The target is RelE, the toxin of an addiction module from the Parcubacteria group. Its binding site spans a set of strands and the helices beside them, mixing hydrophobic side chains with charged ones.

Target sequence: MIVLRTRQFTKKLPKLPPHIRVALAERLRLFTKEPRHLLLNDHALHGEWLHLRSINITGDYRLIYEVLDDGIVRLIDVDTHHNLYGS

Starting minibinder, 90 residues: QSKKLSPSQRALYKIQKRQGKKLYEKAKKKGADPAILKKLKKELEKEEEYNFNKLFVLNLLLIGGKGLDPKDLEEDDEEIEKVVKEIKAQ

Computed backbone of the complex, before any changes:
Amino acid sequence: MIVLRTRQFTKKLPKLPPHIRVALAERLRLFTKEPRHLLLNDHALHGEWLHLRSINITGDYRLIYEVLDDGIVRLIDVDTHHNLYGS
Amino acid sequence: QSKKLSPSQRALYKIQKRQGKKLYEKAKKKGADPAILKKLKKELEKEEEYNFNKLFVLNLLLIGGKGLDPKDLEEDDEEIEKVVKEIKAQ
């Protein structure tokens, strides 16, 4: 699996709390090995996030990504559920 | 395993491996933690899934807070965007 990232995602990395960056690294490692692992809760998004997908990083933090092609994904954003969705 | 990479996958893999080597040299010049540099160098020598391991090491470097500027992490490469545009145009 090839993992790309947007400029938006990259700019968020240094702003994350350190323990969230550790969790992000661990979840990304799991995602590339077992993308359907239960802990990830990988699922499609709808509405204004059409064609995007979400995985869980922690109980509160989410990773938003897109599938560009077979075996190619691009990381779009990482933030709390509240900041991403307003609740 | 002898899995054939698509033309787009092969192009992205080469670009990201080259970018990873540049990041390693930059982190070394900036005095990043030698243990993290050793891990990054080891991952650069792997033939598969380099891109994920690069992100893992980048996150470890950010946790350490030493040796790298946040701008050094930007993947603002015109080569990557060109390949992404080609993928999306299909």

At the outset, the binder's helix 1 lies against target I2, L4 and I72, while helix 4 covers target L68 and forms salt bridges nearby. Each variant is made from the best design so far, the incumbent, and compared with it. All structures and changes in binding here come from prediction, not measurement.

## Variant 1: S8T

S8T, in helix 1, is predicted to be neutral. Serine only grazes target I72, and threonine's extra methyl group rests against it. The pose also shifts, with binder D77 taking over E75's salt bridge to target R5 and binder E74 losing its bridge to target R7. Gains and losses may cancel, and the starting design stays.

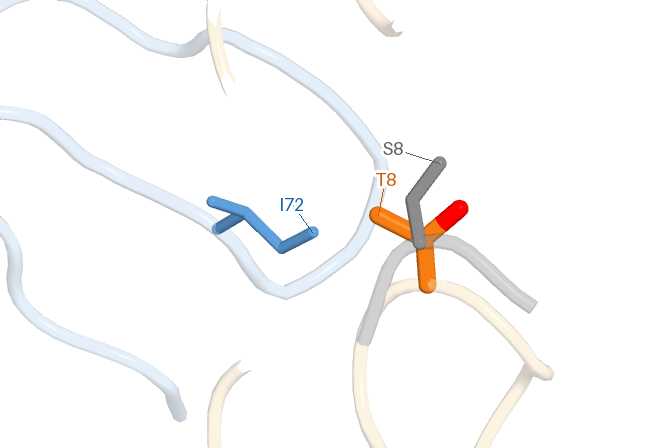
S8T beside target I72, with the old side chain gray, the new one orange and the target's residues blue. Dashes in these pictures mark polar contacts in a single prediction; the text follows the consensus of the predictions, so the two can differ.

## Variant 2: N51F, I63L, E74H, I87W

Together, N51F, I63L, E74H and I87W are predicted to be severely damaging. No reliable bound arrangement emerges, so only the old contacts offer clues. In helix 4, histidine removes the charge that paired with target R7, and tryptophan may be too bulky where I87 met target L68 and D69. The other two positions had little contact to lose, but no single mutation can be blamed.

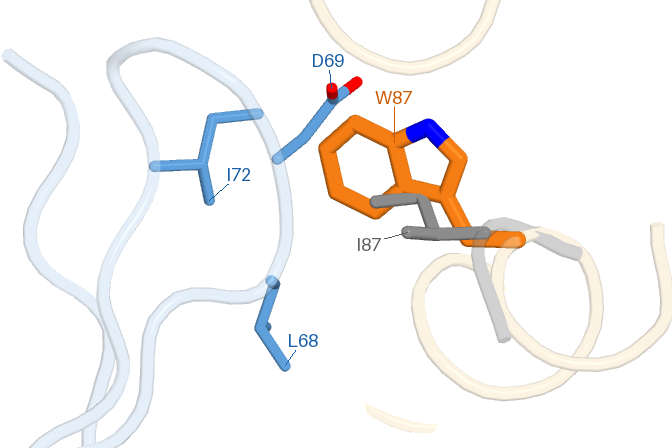
I87W, shown with target L68, D69 and I72.

## Variant 3: F52A, N53E, F56G, G64A

The helix 3 mutations F52A, N53E, F56G and G64A give a better predicted binder, which becomes the incumbent. None of the original residues touched the target consistently. Now E53 lies against target M1 and A64 against target L13, while A52 and G56 brush the start of the target chain.

The binder also moves, bringing its L60 onto target F9 and giving up some helix 4 contacts. Shedding bulky rings may let helix 3 settle in, though the individual effects cannot be separated.

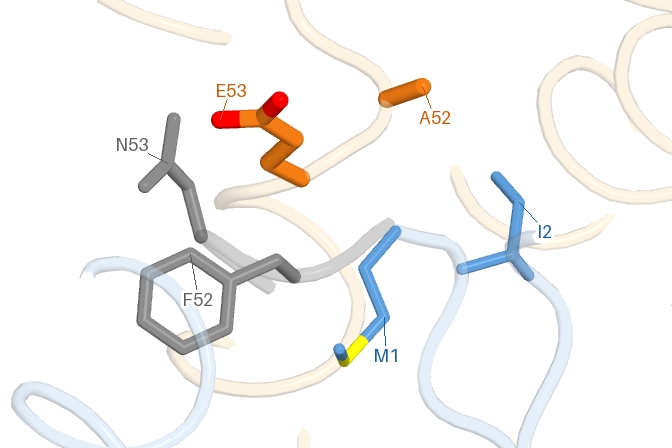
F52A and N53E near target M1 and I2, with the old binder laid onto the new pose.

## Variant 4: A27G

A27G is predicted to be beneficial and is carried forward. Neither residue at this helix 1 position makes a lasting target contact, and glycine usually makes a helix less stable. Elsewhere, the backbone of binder A64 gains a hydrogen bond to target R21. A subtle adjustment of the fold is possible, but local contacts do not explain the result.

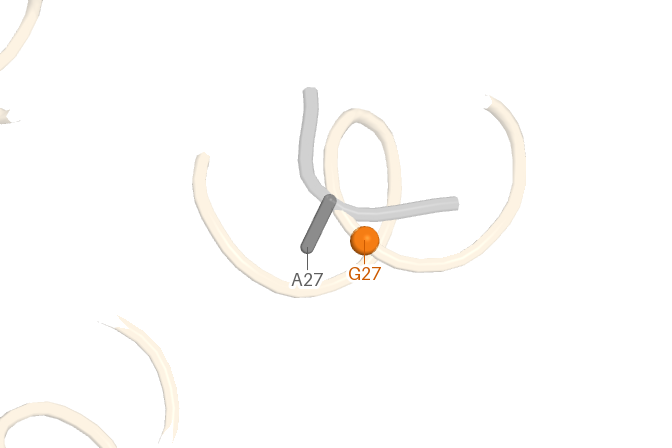
A27G, with no target residue close enough to be drawn.

## Variant 5: V57A

With V57A, the design is predicted to bind more weakly. Valine reaches from helix 3 to L28 on a target helix, whereas the shorter alanine finds no steady partner. Losing this hydrophobic contact is the likely cost, and valine stays.

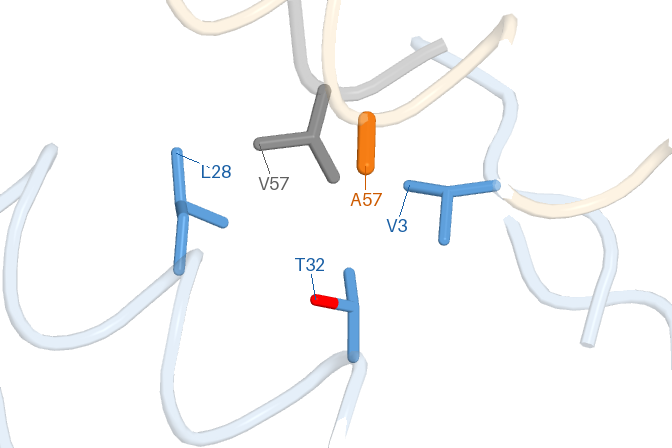
V57A, shown with target V3, L28 and T32.

## Variant 6: Q16Y

Q16Y, in helix 1, is predicted to be strongly deleterious. Glutamine forms a hydrogen bond to the backbone of target V3. Tyrosine makes such a bond too and adds packing against target L4, so the contacts alone do not account for the drop. Perhaps the rigid ring fits poorly beside a strand that the slender glutamine reaches easily.

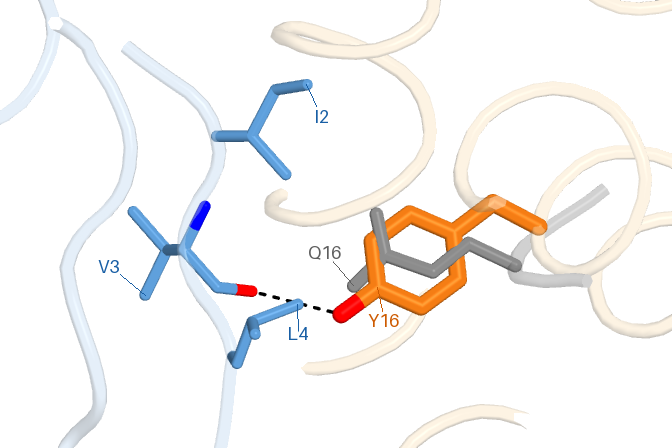
Q16Y beside target I2, V3 and L4.

## Variant 7: Q9H, A64E, K88R

The combination of Q9H, A64E and K88R is predicted to destabilize the complex. H9 keeps glutamine's packing against target I2 and I72 and adds a hydrogen bond to the backbone of target D70. R88 preserves the salt bridge to target E66 but loses lysine's contact with target L68.

Position 64 changes most: alanine sat against target L13 and R21, while glutamate meets target A25 and pairs with R29. The pose shifts and binder L60 leaves target F9, suggesting that a new salt bridge does not repay the lost hydrophobic packing.

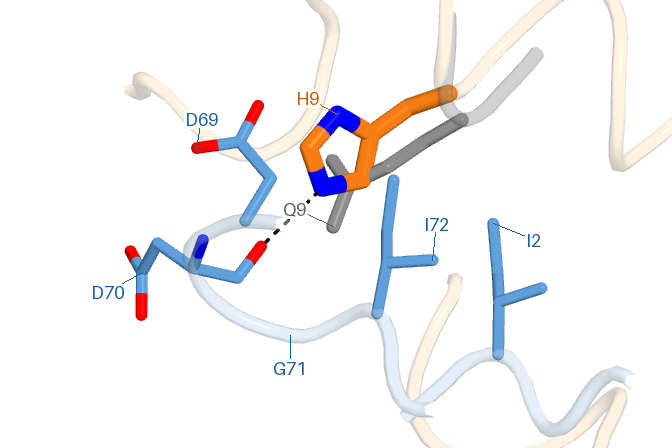
Q9H among target I2, D69, D70, G71 and I72.

## Variant 8: G56F

G56F is predicted to stabilize the complex, making this the new incumbent. Glycine hardly reached target V3, but phenylalanine spreads across target V3, L4, R5 and L75, probably burying nonpolar surface on the strands. Binder V57 also gains contacts with target A25 and R29.

This mutation restores the starting residue, which originally had no stable contact. The same ring appears to have found a use now that helix 3 sits differently.

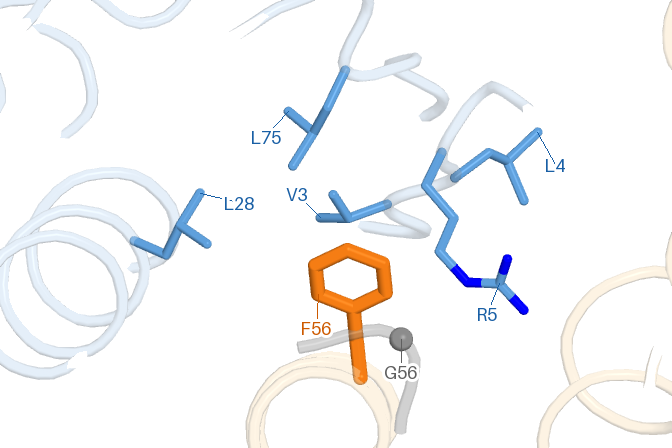
G56F, shown with target V3, L4, R5, L28 and L75.

## Variant 9: F56E

F56E yields a poorer predicted binder. Glutamate still touches target V3 and forms a salt bridge with target R5, but it gives up the ring's contacts with target L4 and L75. Binder L60 also comes off target F9. Despite the nearby positive charge, this patch seems to prefer hydrophobic cover.

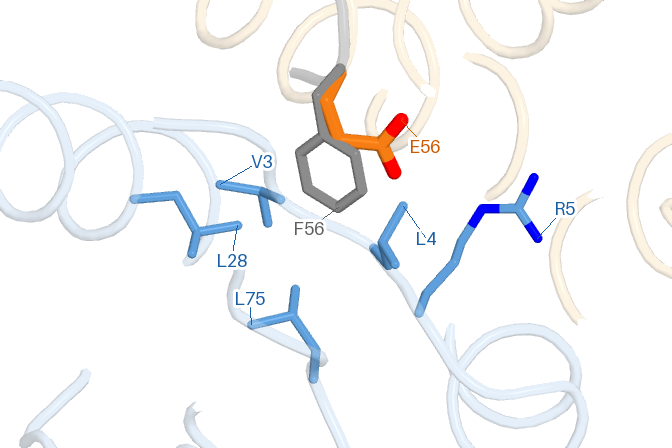
F56E, shown with target V3, L4, R5, L28 and L75.

## Variant 10: Y50S, A52S, D77E, E86K

Y50S, A52S, D77E and E86K are predicted to be tolerated as a group, with no clear gain, so the incumbent stands. Binder positions 50 and 86 stay out of contact, and position 52 still only skims target M1 and I2. In helix 4, E77 keeps aspartate's salt bridge to target R5, so either acid appears to serve. New contacts from binder L60 to target L24 and binder E74 to target R7 bring no net benefit.

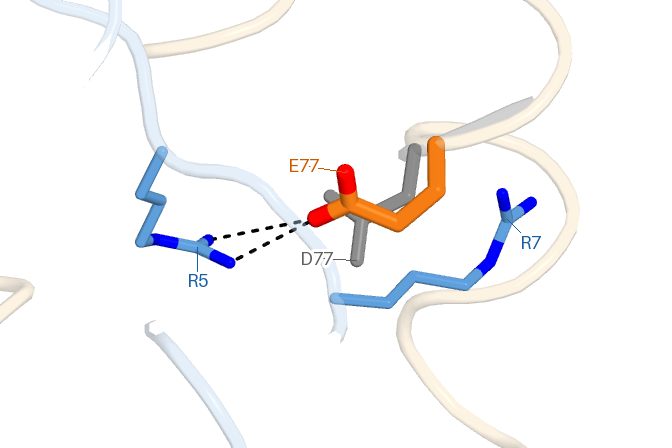
D77E near target R5 and R7.

## Variant 11: Q16R, F56Y, K88R

A variant carrying Q16R, F56Y and K88R is predicted to bind far more weakly. Its placement is too uncertain to assign new contacts. The mutations alter the glutamine that bonded to the backbone of target V3, the ring that covered the strands, and the lysine that paired with target E66. Added charge at position 16 or a buried hydroxyl at 56 could be costly, but neither is tested alone.

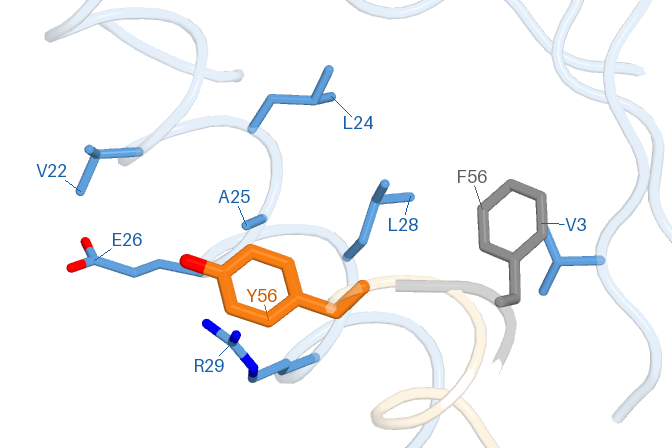
F56Y with the variant laid onto the earlier design's pose, showing target V3, A25, L28, R29 and their neighbors.

## Variant 12: E53Q, F56Y, I63V, E78R

E53Q, F56Y, I63V and E78R are together predicted to be highly damaging. Contacts thin out along helix 3. Q53 keeps target T32 but loses glutamate's packing and hydrogen bond with target M1. Y56 holds target V3 and L75 but not L4 or R5, and the smaller V63 retains target L13 while losing R5.

Position 78 makes no steady contact either way. Binder L60 and A64 also lose their packing against target F9 and L13, respectively, so the damage may be cumulative.

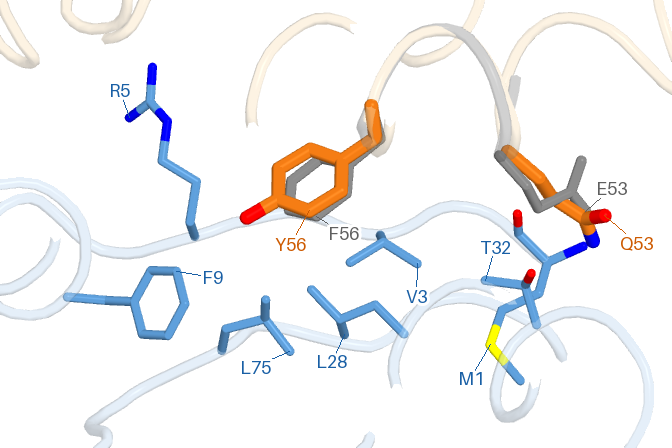
F56Y and E53Q, shown with target M1, V3, R5, F9, L28, T32 and L75.

## Variant 13: L61R

L61R alone is predicted to destabilize the complex greatly. Leucine in helix 3 rested on the small, nonpolar A25 of the target. Arginine abandons that contact and puts a positive charge close to target R29. Repulsion plausibly unsettles the helix: binder F56 trades target L4 for L28, binder V57 loses target A25, and binder A64 loses target L13.

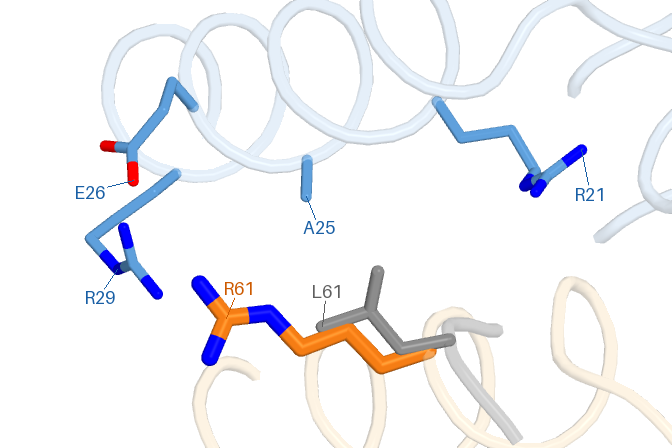
L61R near target R21, A25, E26 and R29.

## Variant 14: Q9R, E53L, L61Y, K88E

The set Q9R, E53L, L61Y and K88E is predicted to be deleterious. Locally, much looks attractive. R9 gains a salt bridge to target D69, and E88 pairs with target R74 in place of E66, removing a like-charge encounter. Y61 reaches target R29 as well as A25. L53 loses the hydrogen bond to target M1 but adds packing against target V3, L28 and F31.

However, the pose shifts, taking binder L12 off target L4 and I72 and binder F56 off target V3. Those established contacts may be worth more than the new ones.

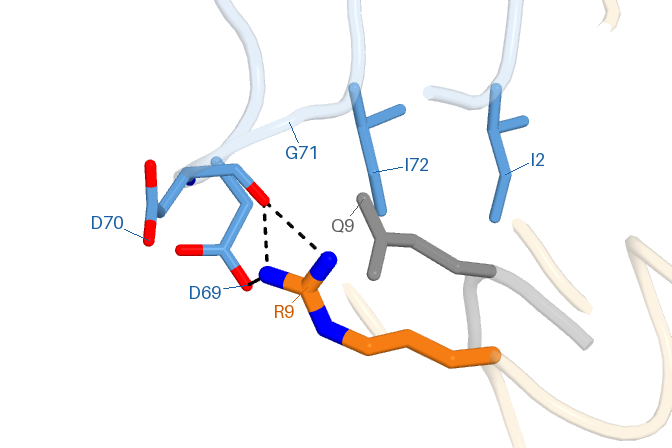
Q9R among target I2, D69, D70, G71 and I72.

## Variant 15: A32P, E53F, E78D, V84I

A32P, E53F, E78D and V84I make a much poorer predicted binder. F53 lies against target V3, L28 and T32 but loses glutamate's hold on target M1. In helix 4, I84 adds target L4 and R74 to valine's contact with L68, while binder positions 32 and 78 remain off the interface.

The pose moves, with binder F56 losing target V3 and L4 and binder L60 losing target F9. Larger side chains may displace their neighbors, though an effect of the loop proline cannot be excluded.

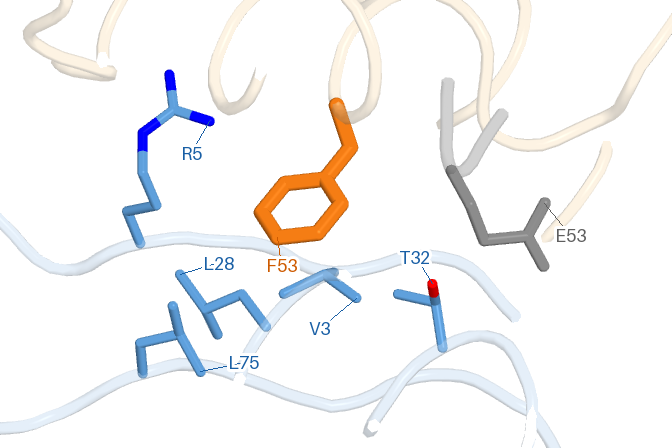
E53F near target V3, R5, L28, T32 and L75, with the old binder laid onto the new pose.

## Variant 16: S8T, V57I, L68I

With S8T, V57I and L68I, the design is predicted to bind more tightly and becomes the incumbent. T8, like serine, only grazes target I72, and the binder's loop residue 68 has no steady contact before or after. Valine at 57 touched target A25 and R29, whereas isoleucine meets target L28 and R29. Binder P70 loses contact with target T10.

Better packing against L28 is a plausible explanation and agrees with the V57A result, although V57I is never tested alone.

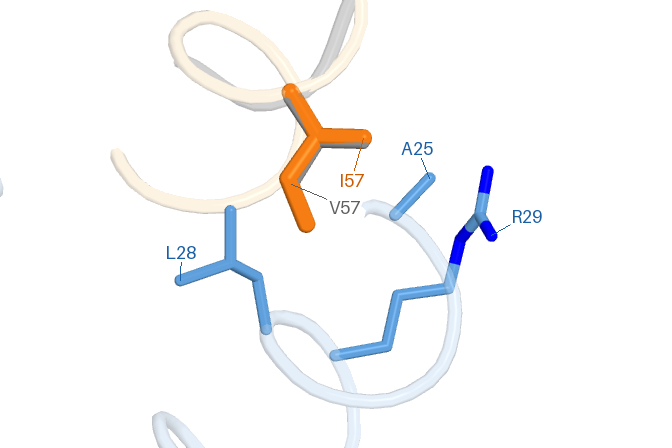
V57I beside target A25, L28 and R29.

## The resulting design

Variant 16 is the best design overall and a far better predicted binder than the start, with a confidently modelled interface. It carries S8T, A27G, F52A, N53E, V57I, G64A and L68I.

Final sequence: QSKKLSPTQRALYKIQKRQGKKLYEKGKKKGADPAILKKLKKELEKEEEYNAEKLFILNLLLIAGKGIDPKDLEEDDEEIEKVVKEIKAQ

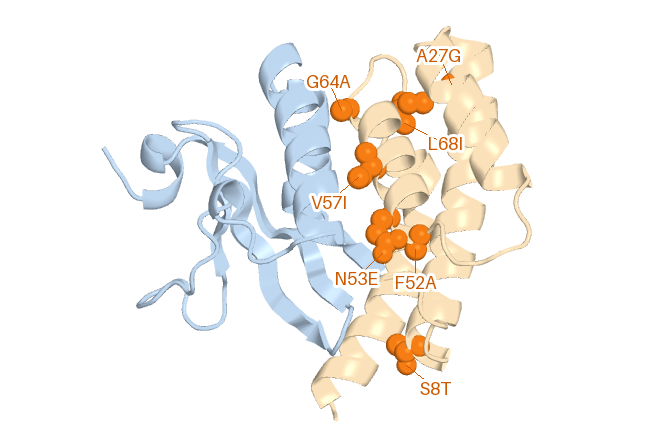
The whole final complex, with the target pale blue, the binder pale orange and side chains that differ from the start as orange spheres.

## What this target wants

The predictions favor a hydrophobic face on binder helix 3. Phenylalanine at 56 covers the target's strands, and a branched aliphatic residue at 57 reaches target L28. Binder L60, L61, I63 and the small A64 meet the target's helices around F9, L13 and A25. At the edge, binder E53 hydrogen-bonds to the backbone of target M1.

On helix 1, the favored design uses glutamines at 9 and 16 to bond to the target backbone, with L12 packing between them. Helix 4 supplies acids at 77 and 81 for target R5 and R74, lysine at 88 for target E66, and aliphatic residues at 80, 84 and 87 for target L4 and L68.

The predictions argue against tyrosine at binder position 16, glutamate at 56, alanine at 57 and arginine at 61. Every combination that replaces E53 or puts tyrosine at 56 also fares worse, though always alongside other mutations. Extra salt bridges and bulk appear to be poor trades when they pull binder L12, F56 or L60 away from their hydrophobic partners.